# Reading an antibody interface with a LysR family regulator

The target is a LysR family transcriptional regulator from Actinomycetes, possibly just one domain of it. The site is an arginine-rich stretch of strands and loop, together with the neighbouring helices.

Target sequence: MEHRDIEIFLALAEELHFGRTAGQLHVSPARVSQAIKKQERAIGAELFARTSRNVRLTLAGEQLRADLIPVYRGLRVGICGRLW

The binder is an antibody Fv, numbered sequentially along each chain.

Starting design: VH: QVQLVQSGGEVKKPGASVKVSCKASGYTSTDLAWSWVRQAPGQGLEWMGWIDTEDGETNYEQKFQGRVTMTTDTSTGTAYMELRSLTSDDTAVYYCARDELEYYWSPSEEYDEVWGQGTTVTVSS VL: DIQLTQSPDSLAVSLGERATINCKSSQSLFYNKNGKNDLAWYQQKPGQPPKLLIYWASRRASGVPDRFSGSGSGTDFTLTISSLQAEDVAVYYCQQEYDNPLTFGGGTKVDIK

In silico complex, binder last:
Amino acid sequence: MEHRDIEIFLALAEELHFGRTAGQLHVSPARVSQAIKKQERAIGAELFARTSRNVRLTLAGEQLRADLIPVYRGLRVGICGRLW
Amino acid sequence: QVQLVQSGGEVKKPGASVKVSCKASGYTSTDLAWSWVRQAPGQGLEWMGWIDTEDGETNYEQKFQGRVTMTTDTSTGTAYMELRSLTSDDTAVYYCARDELEYYWSPSEEYDEVWGQGTTVTVSS
Amino acid sequence: DIQLTQSPDSLAVSLGERATINCKSSQSLFYNKNGKNDLAWYQQKPGQPPKLLIYWASRRASGVPDRFSGSGSGTDFTLTISSLQAEDVAVYYCQQEYDNPLTFGGGTKVDIK
């Protein structure tokens, strides 16, 4: 899972809105949808459930979010300058 | 105002298939969902599934999985629902509805859900 | 699958009086991350397609008269018609949009007493 894939997933998990996520990341909503579908294929589970009026995290999506938050913090610290 | 016009009523024999069309007249957009709902005589509403026009994603009610195919033709603003292997239990009025996808920018003050007039499908021997 | 139970099955109310329709969900329709209850109410008059009245449990759809209001959260929801009019004779359905497959309640027929 690439850094950009983690960023897209975490942004969508926070916004629960494809349009706002796309705006934050300067991509189209279709690009966000495609990136999420790629992750779902790789994991073998749906990460988001959607209806015509709503976007929610699935159980798998909640677990992935919990796993990725510590990893993403570590990547941001490494990218922005390590204290060593 | 958008209007949804459905294809005409049909009489089918058990084992046949039916394909109902639903055409949007007036202004149309590709960021919509199409839902299909049916209603057997004297009974309540039954959701069949929906299709996202942006990425072609479908979600079908399990009882129709394998028997239903929902498609769209964006060049004509038309949605289709095909139901195969018909039985007398499939006798119903079939409705299409078009709904604005909430997960693009926040909806305006006006939430626009439009329904077709219904298509009667009768399955008899 | 989420089951919706409507009560009563039918209701007769005098013109100008209050009509109250209940919908109970087999599981919560509240999603705490967005603060919404994904419950809609529909009106269906004889020979017509359904018409959306209320979405997100309490938000009135465009063009719906103020006498229609929705309330409730989680598993218990109510549609209220504060002053029943002759044109309100219909069958009313709740629908959940929390999870696929989307499901409808069994309907409540409202008549003038």
């Amino acid at each position: 899972m690439e850094h950009r894939d983690i960023e897209i997933f975490l942004a969508l998990a926070e916004e629960l809105h494809f349009g706002r996520t796309a705006g934050q990341l300067h991509v189209s909503p279709a690009r966000v949808s495609q990136a999420i579908k790629k992750q779902e294929r790789a994991i073998g589970a749906e990460l988001f459930a959607r209806t015509s009026r709503n976007v929610r995290l699935t159980l798998a999506g909640e677990q992935l979010r919990a796993d990725l938050i510590p990893v993403y913090r570590g990547l941001r610290v490494g990218i922005c300058g390590r204290l060593w | 105002q958008v209007q949804l016009v459905q294809s005409g009523g049909e009489v089918k024999k058990p084992g046949a298939s039916v394909k109902v069309s639903c055409k949007a007249s007036g202004y149309t957009s590709t960021d919509l969902a199409w839902s299909w709902v049916r209603q057997a005589p004297g009974q309540g509403l039954e959701w069949m599934g929906w299709i996202d026009t942006e990425d072609g994603e479908t979600n079908y009610e399990q009882k129709f999985q394998g028997r239903v195919t929902m498609t769209t033709d964006t060049s004509t603003g038309t949605a289709y629902m095909e139901l195969r292997s018909l039985t007398s239990d499939d006798t119903a009025v079939y409705y299409c509805a078009r709904d604005e996808l909430e997960y693009y920018w926040s909806p305006s003050e006006e939430y626009d859900e439009v329904w077709g007039q219904g298509t009667t499908v009768t399955v008899s021997s | 699958d989420i089951q919706l139970t409507q009560s009563p099955d039918s209701l007769a109310v005098s013109l100008g009086e209050r009509a109250t329709i209940n919908c109970k969900s087999s599981q919560s329709l509240f999603y705490n991350k967005n603060g919404k209850n994904d419950l809609a109410w529909y009106q269906q008059k004889p020979g017509q397609p359904p018409k959306l009245l209320i979405y997100w449990a309490s938000r009135r759809a465009s063009g719906v008269p103020d006498r229609f209001s929705g309330s409730g959260s989680g598993t218990d929801f109510t549609l209220t018609i504060s002053s029943l009019q002759a044109e309100d004779v219909a069958v009313y359905y709740c629908q959940q949009e929390y999870d696929n497959p989307l499901t409808f309640g069994g309907g409540t027929k409202v008549d003038i007493k």

All structures and binding effects here come from computation, not measurement. Each trial modifies the baseline, the best design so far.

## Trial 1

Three swaps come together: heavy-chain E to P at position 57 and Y to R at 104, and light-chain Y to H at 31. E57 forms salt bridges with target K37 and R50, Y104 contacts target H17 and P29, and Y31 contacts target L16, R56 and L57.

If tested, this variant should come out behind the baseline. No reliable pose emerges. Removing an acid and adding arginine may suit this positive surface poorly.

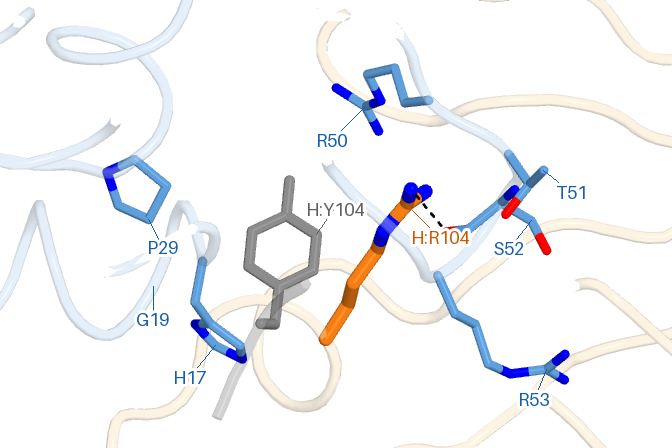
Heavy-chain Y to R at position 104 near target H17, P29 and R50, with the old side chain gray, the new one orange and target residues blue. Throughout, dashed lines are the polar contacts of just the one model drawn; a bond that most other predictions lack is treated as absent in the text.

## Trial 2

The light chain takes A to G at position 40, W to F at 56 and Y to F at 98. A40 and W56 graze target R53, while Y98 lies against target R56 and makes a backbone hydrogen bond to it.

Predicted affinity after these swaps is reduced. The pose is uncertain, and the smaller side chains may support the loops less well.

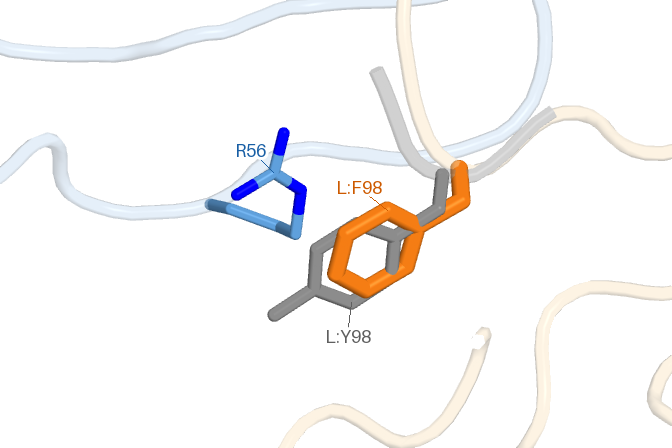
Light-chain Y to F at position 98 beside target R56.

## Trial 3

The heavy chain takes E to Y at position 102, Y to H at 103 and D to E at 112. E102 contacts target H17, S52 and R53, and Y103 contacts target F18, G19, R50 and V55. D112 has no steady partner.

These swaps are expected to spare affinity. Y102 rests on target H17, H103 only brushes it, and E112 stays free. New contacts elsewhere, including heavy-chain E54 on target P29, may offset the losses.

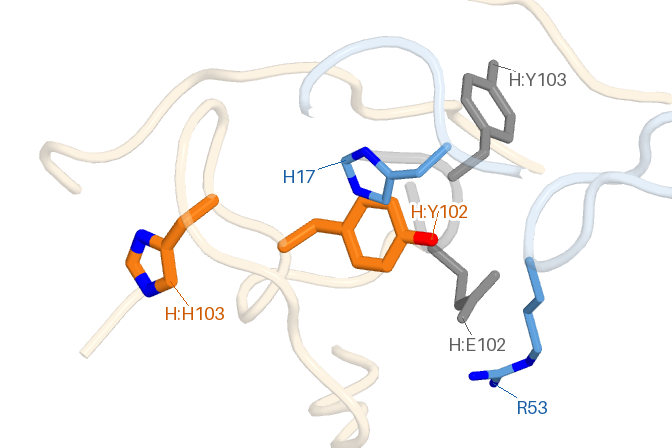
Heavy-chain E to Y at position 102 and Y to H at 103 near target H17 and R53, with the old binder overlaid on the new pose.

## Trial 4

The swaps are heavy-chain Y to S at positions 103 and 104, and light-chain Y to N at 55. The heavy-chain tyrosines cover the target patch around F18 and P29; Y55 skims target R53.

On this prediction, binding would be weaker. The variant finds no convincing pose, perhaps because too much aromatic surface disappears at once.

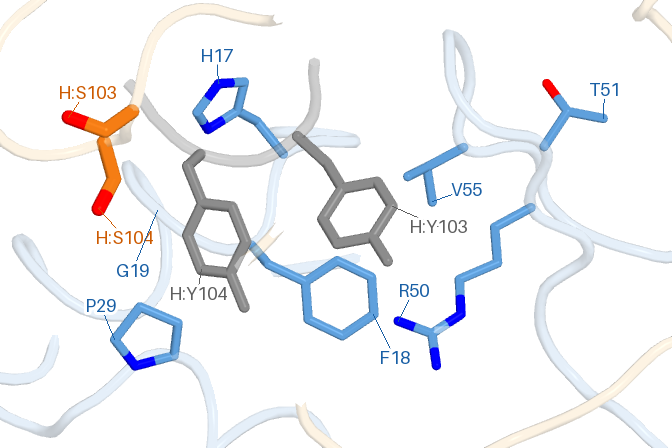
Heavy-chain Y to S at positions 103 and 104, overlaid on the earlier pose near target H17, F18, P29 and V55.

## Trial 5

The swap is light-chain E to D at position 97. E97 forms a salt bridge with target R53 and a backbone hydrogen bond to target T51.

In a test, it should finish level with the baseline. D97 keeps both and adds hydrogen bonds to target T51 and N54, while heavy-chain E102 and Y103 lose some contacts. Either acid seems to serve.

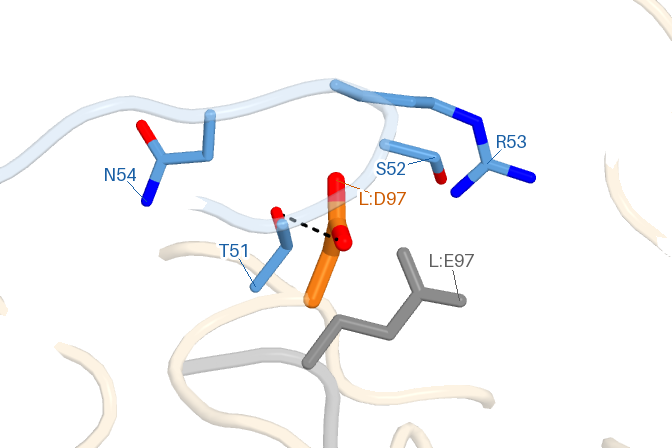
Light-chain E to D at position 97 among target T51, S52, R53 and N54.

## Trial 6

This trial combines heavy-chain E to D at position 57 with light-chain K to R at 33 and Y to F at 98. E57 pairs with target K37 and R50, K33 touches target L16, and Y98 lies against target R56.

Modelled affinity improves, and all three swaps enter the baseline. R33 adds packing on target L57 and R65 and a salt bridge to target E62, despite R65's like charge. D57 retains only the R50 bridge, and F98 keeps tyrosine's contacts. Arginine's longer reach is a plausible cause, though it is not isolated.

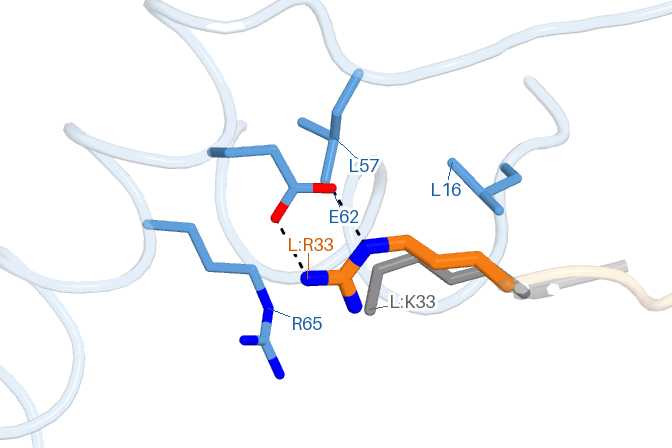
Light-chain K to R at position 33 near target L16, L57, E62 and R65.

## Trial 7

The swaps are heavy-chain Y to Q at position 111 and light-chain F to Q at 98. These rings rest on target R53 and R56, respectively.

The pair is predicted to compromise affinity. No dependable pose results. Glutamine probably offers the arginines a poorer packing surface.

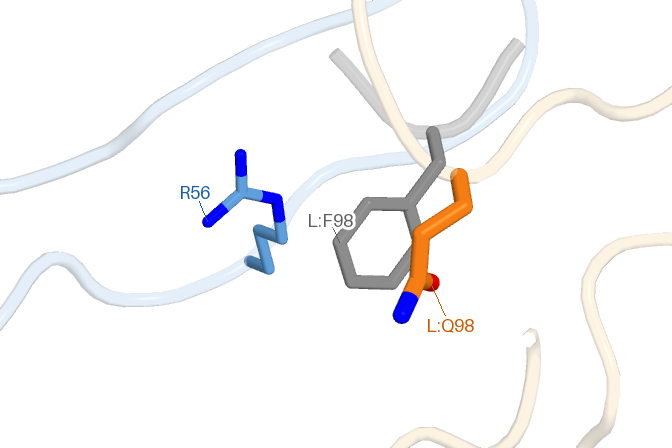
Light-chain F to Q at position 98 beside target R56.

## Trial 8

Heavy-chain E to Y at position 109 accompanies light-chain Y to E at 55 and L to T at 102. E109 has no steady contact, Y55 grazes target R53, and L102 sits against target T51.

By this calculation, binding would be much weaker. Without a trustworthy pose, the contacts cannot tell us which swap is responsible.

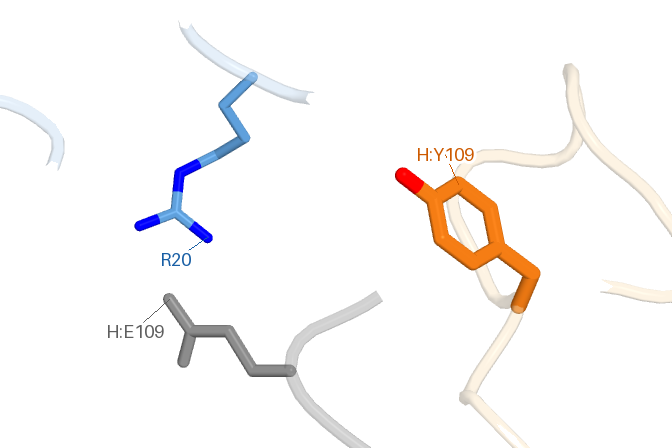
Heavy-chain E to Y at position 109, overlaid on the earlier pose near target R20.

## Trial 9

The swap is heavy-chain Y to H at position 104. In the current baseline, Y104 only brushes target G19.

If tested, it should roughly match the baseline. H104 forms backbone-to-backbone hydrogen bonds with target F18 and G19, which need no particular side chain. The tyrosine stays.

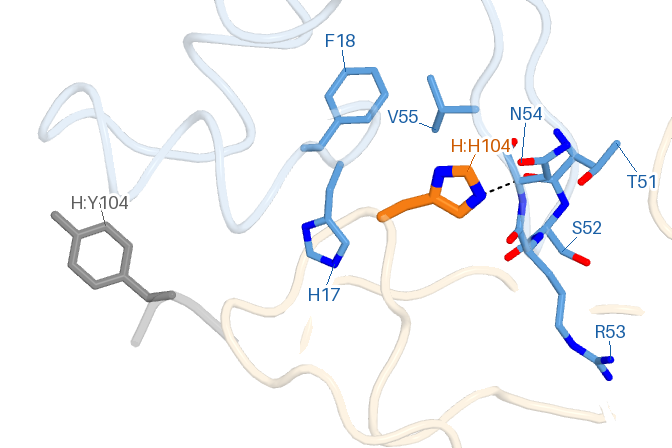
Heavy-chain Y to H at position 104 near target H17, F18 and V55, with the old binder overlaid on the new pose.

## Trial 10

The swaps are heavy-chain W to Y at position 105 and light-chain L to E at 102. W105 has no lasting target contact, and L102 leans on target T51.

Computed affinity improves, and both swaps carry forward. E102 keeps the T51 packing and hydrogen-bonds to the side chain and backbone of target S52, although heavy-chain D57 loses its bridge to target R50. Y105 remains unengaged, so glutamate is the likelier contributor.

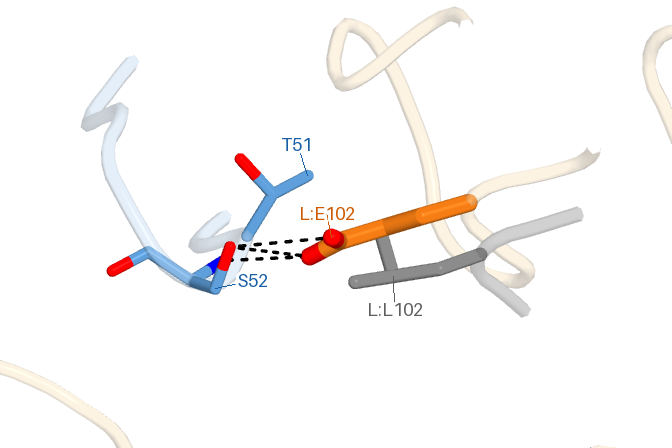
Light-chain L to E at position 102 beside target T51 and S52.

## Trial 11

Heavy-chain Y to E at position 111 joins light-chain R to D at 33. Y111 rests on target R53, while R33 pairs with target E62 and touches target L16, L57 and R65.

These swaps are expected to compromise affinity severely. No pose is well supported. Aspartate may repel target E62, and both swaps give up packing surface.

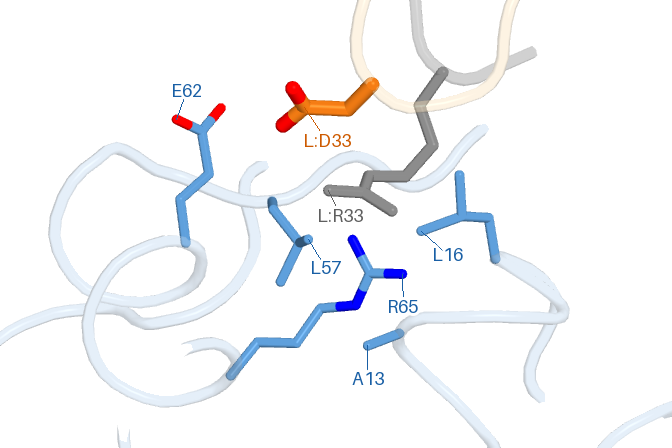
Light-chain R to D at position 33 near target L16, L57, E62 and R65.

## Trial 12

The swaps are heavy-chain D to T at position 52 and E to K at 54, and light-chain D to G at 99. D52 and D99 form salt bridges with target R50 and R56, respectively; E54 skims target P29 and A30.

On this prediction, binding would weaken. The pose shifts, T52 and K54 hold no steady contacts, and G99 hardly reaches R56. Losing three acids probably reduces attraction to this basic site.

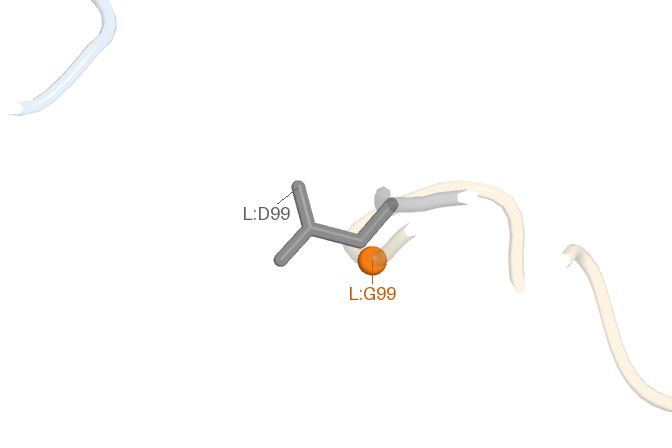
Light-chain D to G at position 99, with the old binder overlaid on the new pose and no target residue close enough to draw.

## Trial 13

The swap is light-chain F to Y at position 98, restoring the original residue. F98 lies against target R56 and bonds to it through the backbone.

If tested, it should come out level with the baseline. Y98 makes the same contacts, so the hydroxyl seems unimportant, and F98 stays. This suggests that the other swaps drove trials 2 and 6.

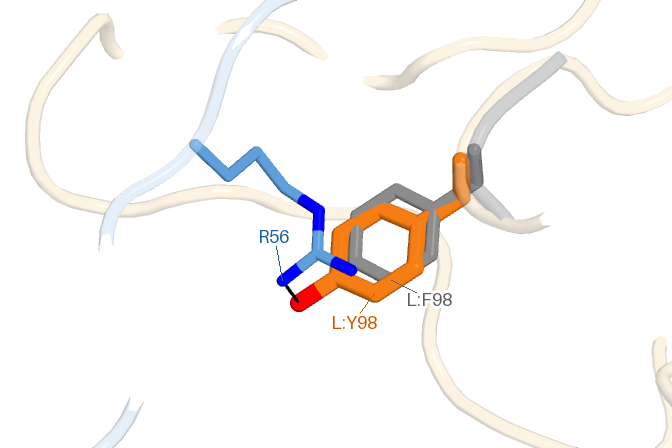
Light-chain F to Y at position 98 beside target R56.

## Trial 14

Light-chain D to G at position 99 now appears alone. D99 forms a salt bridge with target R56.

Predicted affinity is sharply reduced, and no reliable pose remains. The bridge probably anchors this loop, which glycine may also loosen. The contacts do not explain why trial 12 fell less.

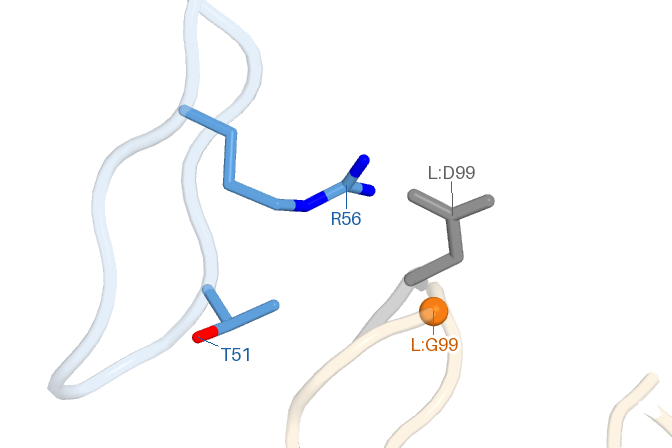
Light-chain D to G at position 99 near target T51 and R56.

## Trial 15

The swap is heavy-chain D to F at position 52, where the aspartate pairs with target R50.

The swap is predicted to boost affinity and joins the baseline. F52 packs against target R50 and S52. Heavy-chain D57 regains its R50 bridge, while heavy-chain D55 settles onto target A30 and S33 but loses its bridge to target K37. With neighbouring acids supplying charge, a ring seems more useful here.

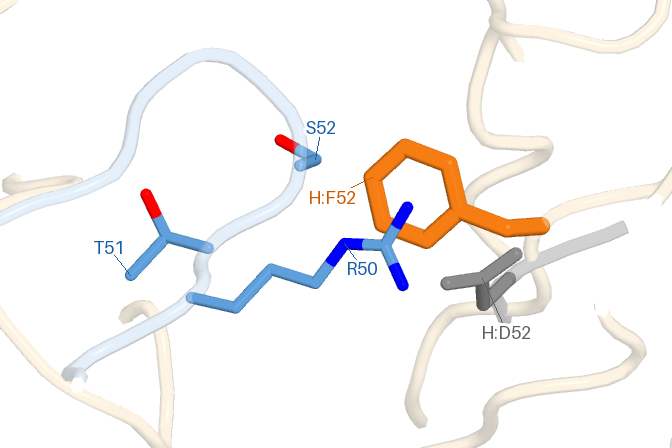
Heavy-chain D to F at position 52 beside target R50, T51 and S52.

## Trial 16

The swaps are heavy-chain F to R at position 52 and light-chain N to P at 100. F52 covers target R50 and S52, and N100 hydrogen-bonds to R50's backbone.

In the model, binding would be weaker. The pose moves, R52 sits against the like charge of target R50, and P100 touches target T51 instead. Repulsion and the lost hydrogen bond may both contribute.

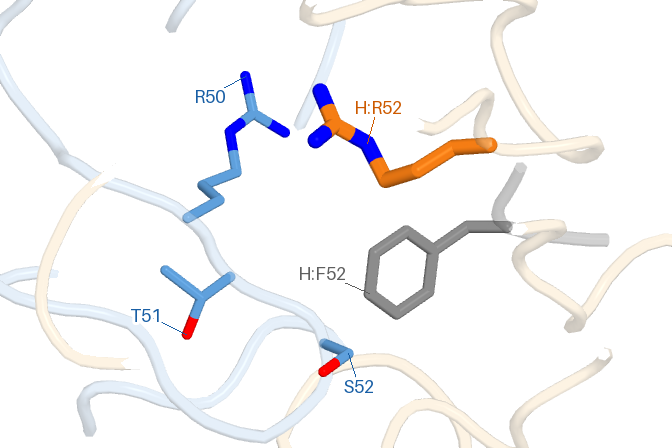
Heavy-chain F to R at position 52 beside target R50, T51 and S52.

## Trial 17

Heavy-chain P to R at position 107 and Y to I at 111 accompany light-chain D to L at 38. P107 has no steady partner. Y111 packs against and hydrogen-bonds to target R53, and D38 does the same with target N54.

If tested, this variant should come out ahead of the baseline, so all three swaps are kept. R107 forms a salt bridge with target E15 and lies against target R20 despite their like charges. I111 and L38 keep the packing without the hydrogen bonds. The new bridge may help, but no swap is isolated.

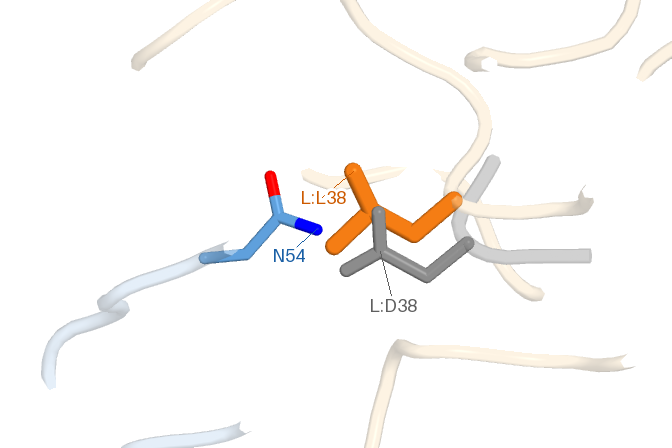
Light-chain D to L at position 38 beside target N54.

## What this target wants

The best design carries the swaps from trials 6, 10, 15 and 17. It is predicted to bind far better than the start, with moderate confidence in its interface.

Final design: VH: QVQLVQSGGEVKKPGASVKVSCKASGYTSTDLAWSWVRQAPGQGLEWMGWIFTEDGDTNYEQKFQGRVTMTTDTSTGTAYMELRSLTSDDTAVYYCARDELEYYYSRSEEIDEVWGQGTTVTVSS VL: DIQLTQSPDSLAVSLGERATINCKSSQSLFYNRNGKNLLAWYQQKPGQPPKLLIYWASRRASGVPDRFSGSGSGTDFTLTISSLQAEDVAVYYCQQEFDNPETFGGGTKVDIK

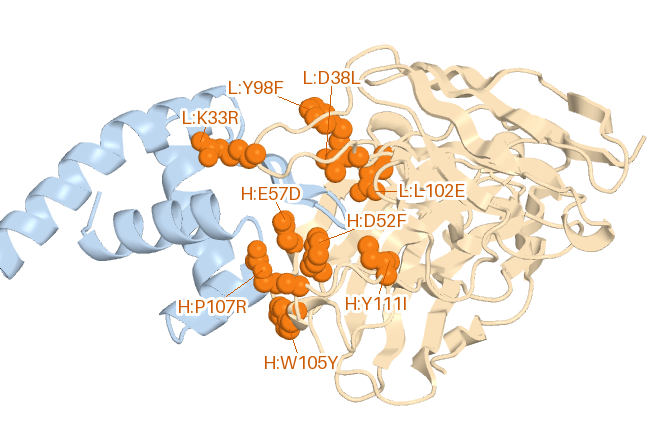
The final complex, with the target pale blue, the binder pale orange and side chains that differ from the start as orange spheres.

The predictions favor meeting the target's central arginines with both acids and packing surfaces. Target R50 takes heavy-chain D55 and D57 alongside the rings of W50 and F52. Target R53 takes heavy-chain D99 and E113, an acid at light-chain 97, and tyrosine or isoleucine at heavy-chain 111. Target R56 takes light-chain D99, with Y31 and either phenylalanine or tyrosine at 98.

Around that core, the favored design has light-chain E102 hydrogen-bonding to target S52. Its added arginines sit at the edges, where light-chain R33 reaches target E62 and heavy-chain R107 reaches target E15.

The clearest thing to avoid is glycine in place of light-chain D99. On the evidence of combined swaps, the predictions also discourage positive charge facing target R50, an acid facing target E62, and replacing several contacting rings with smaller polar side chains.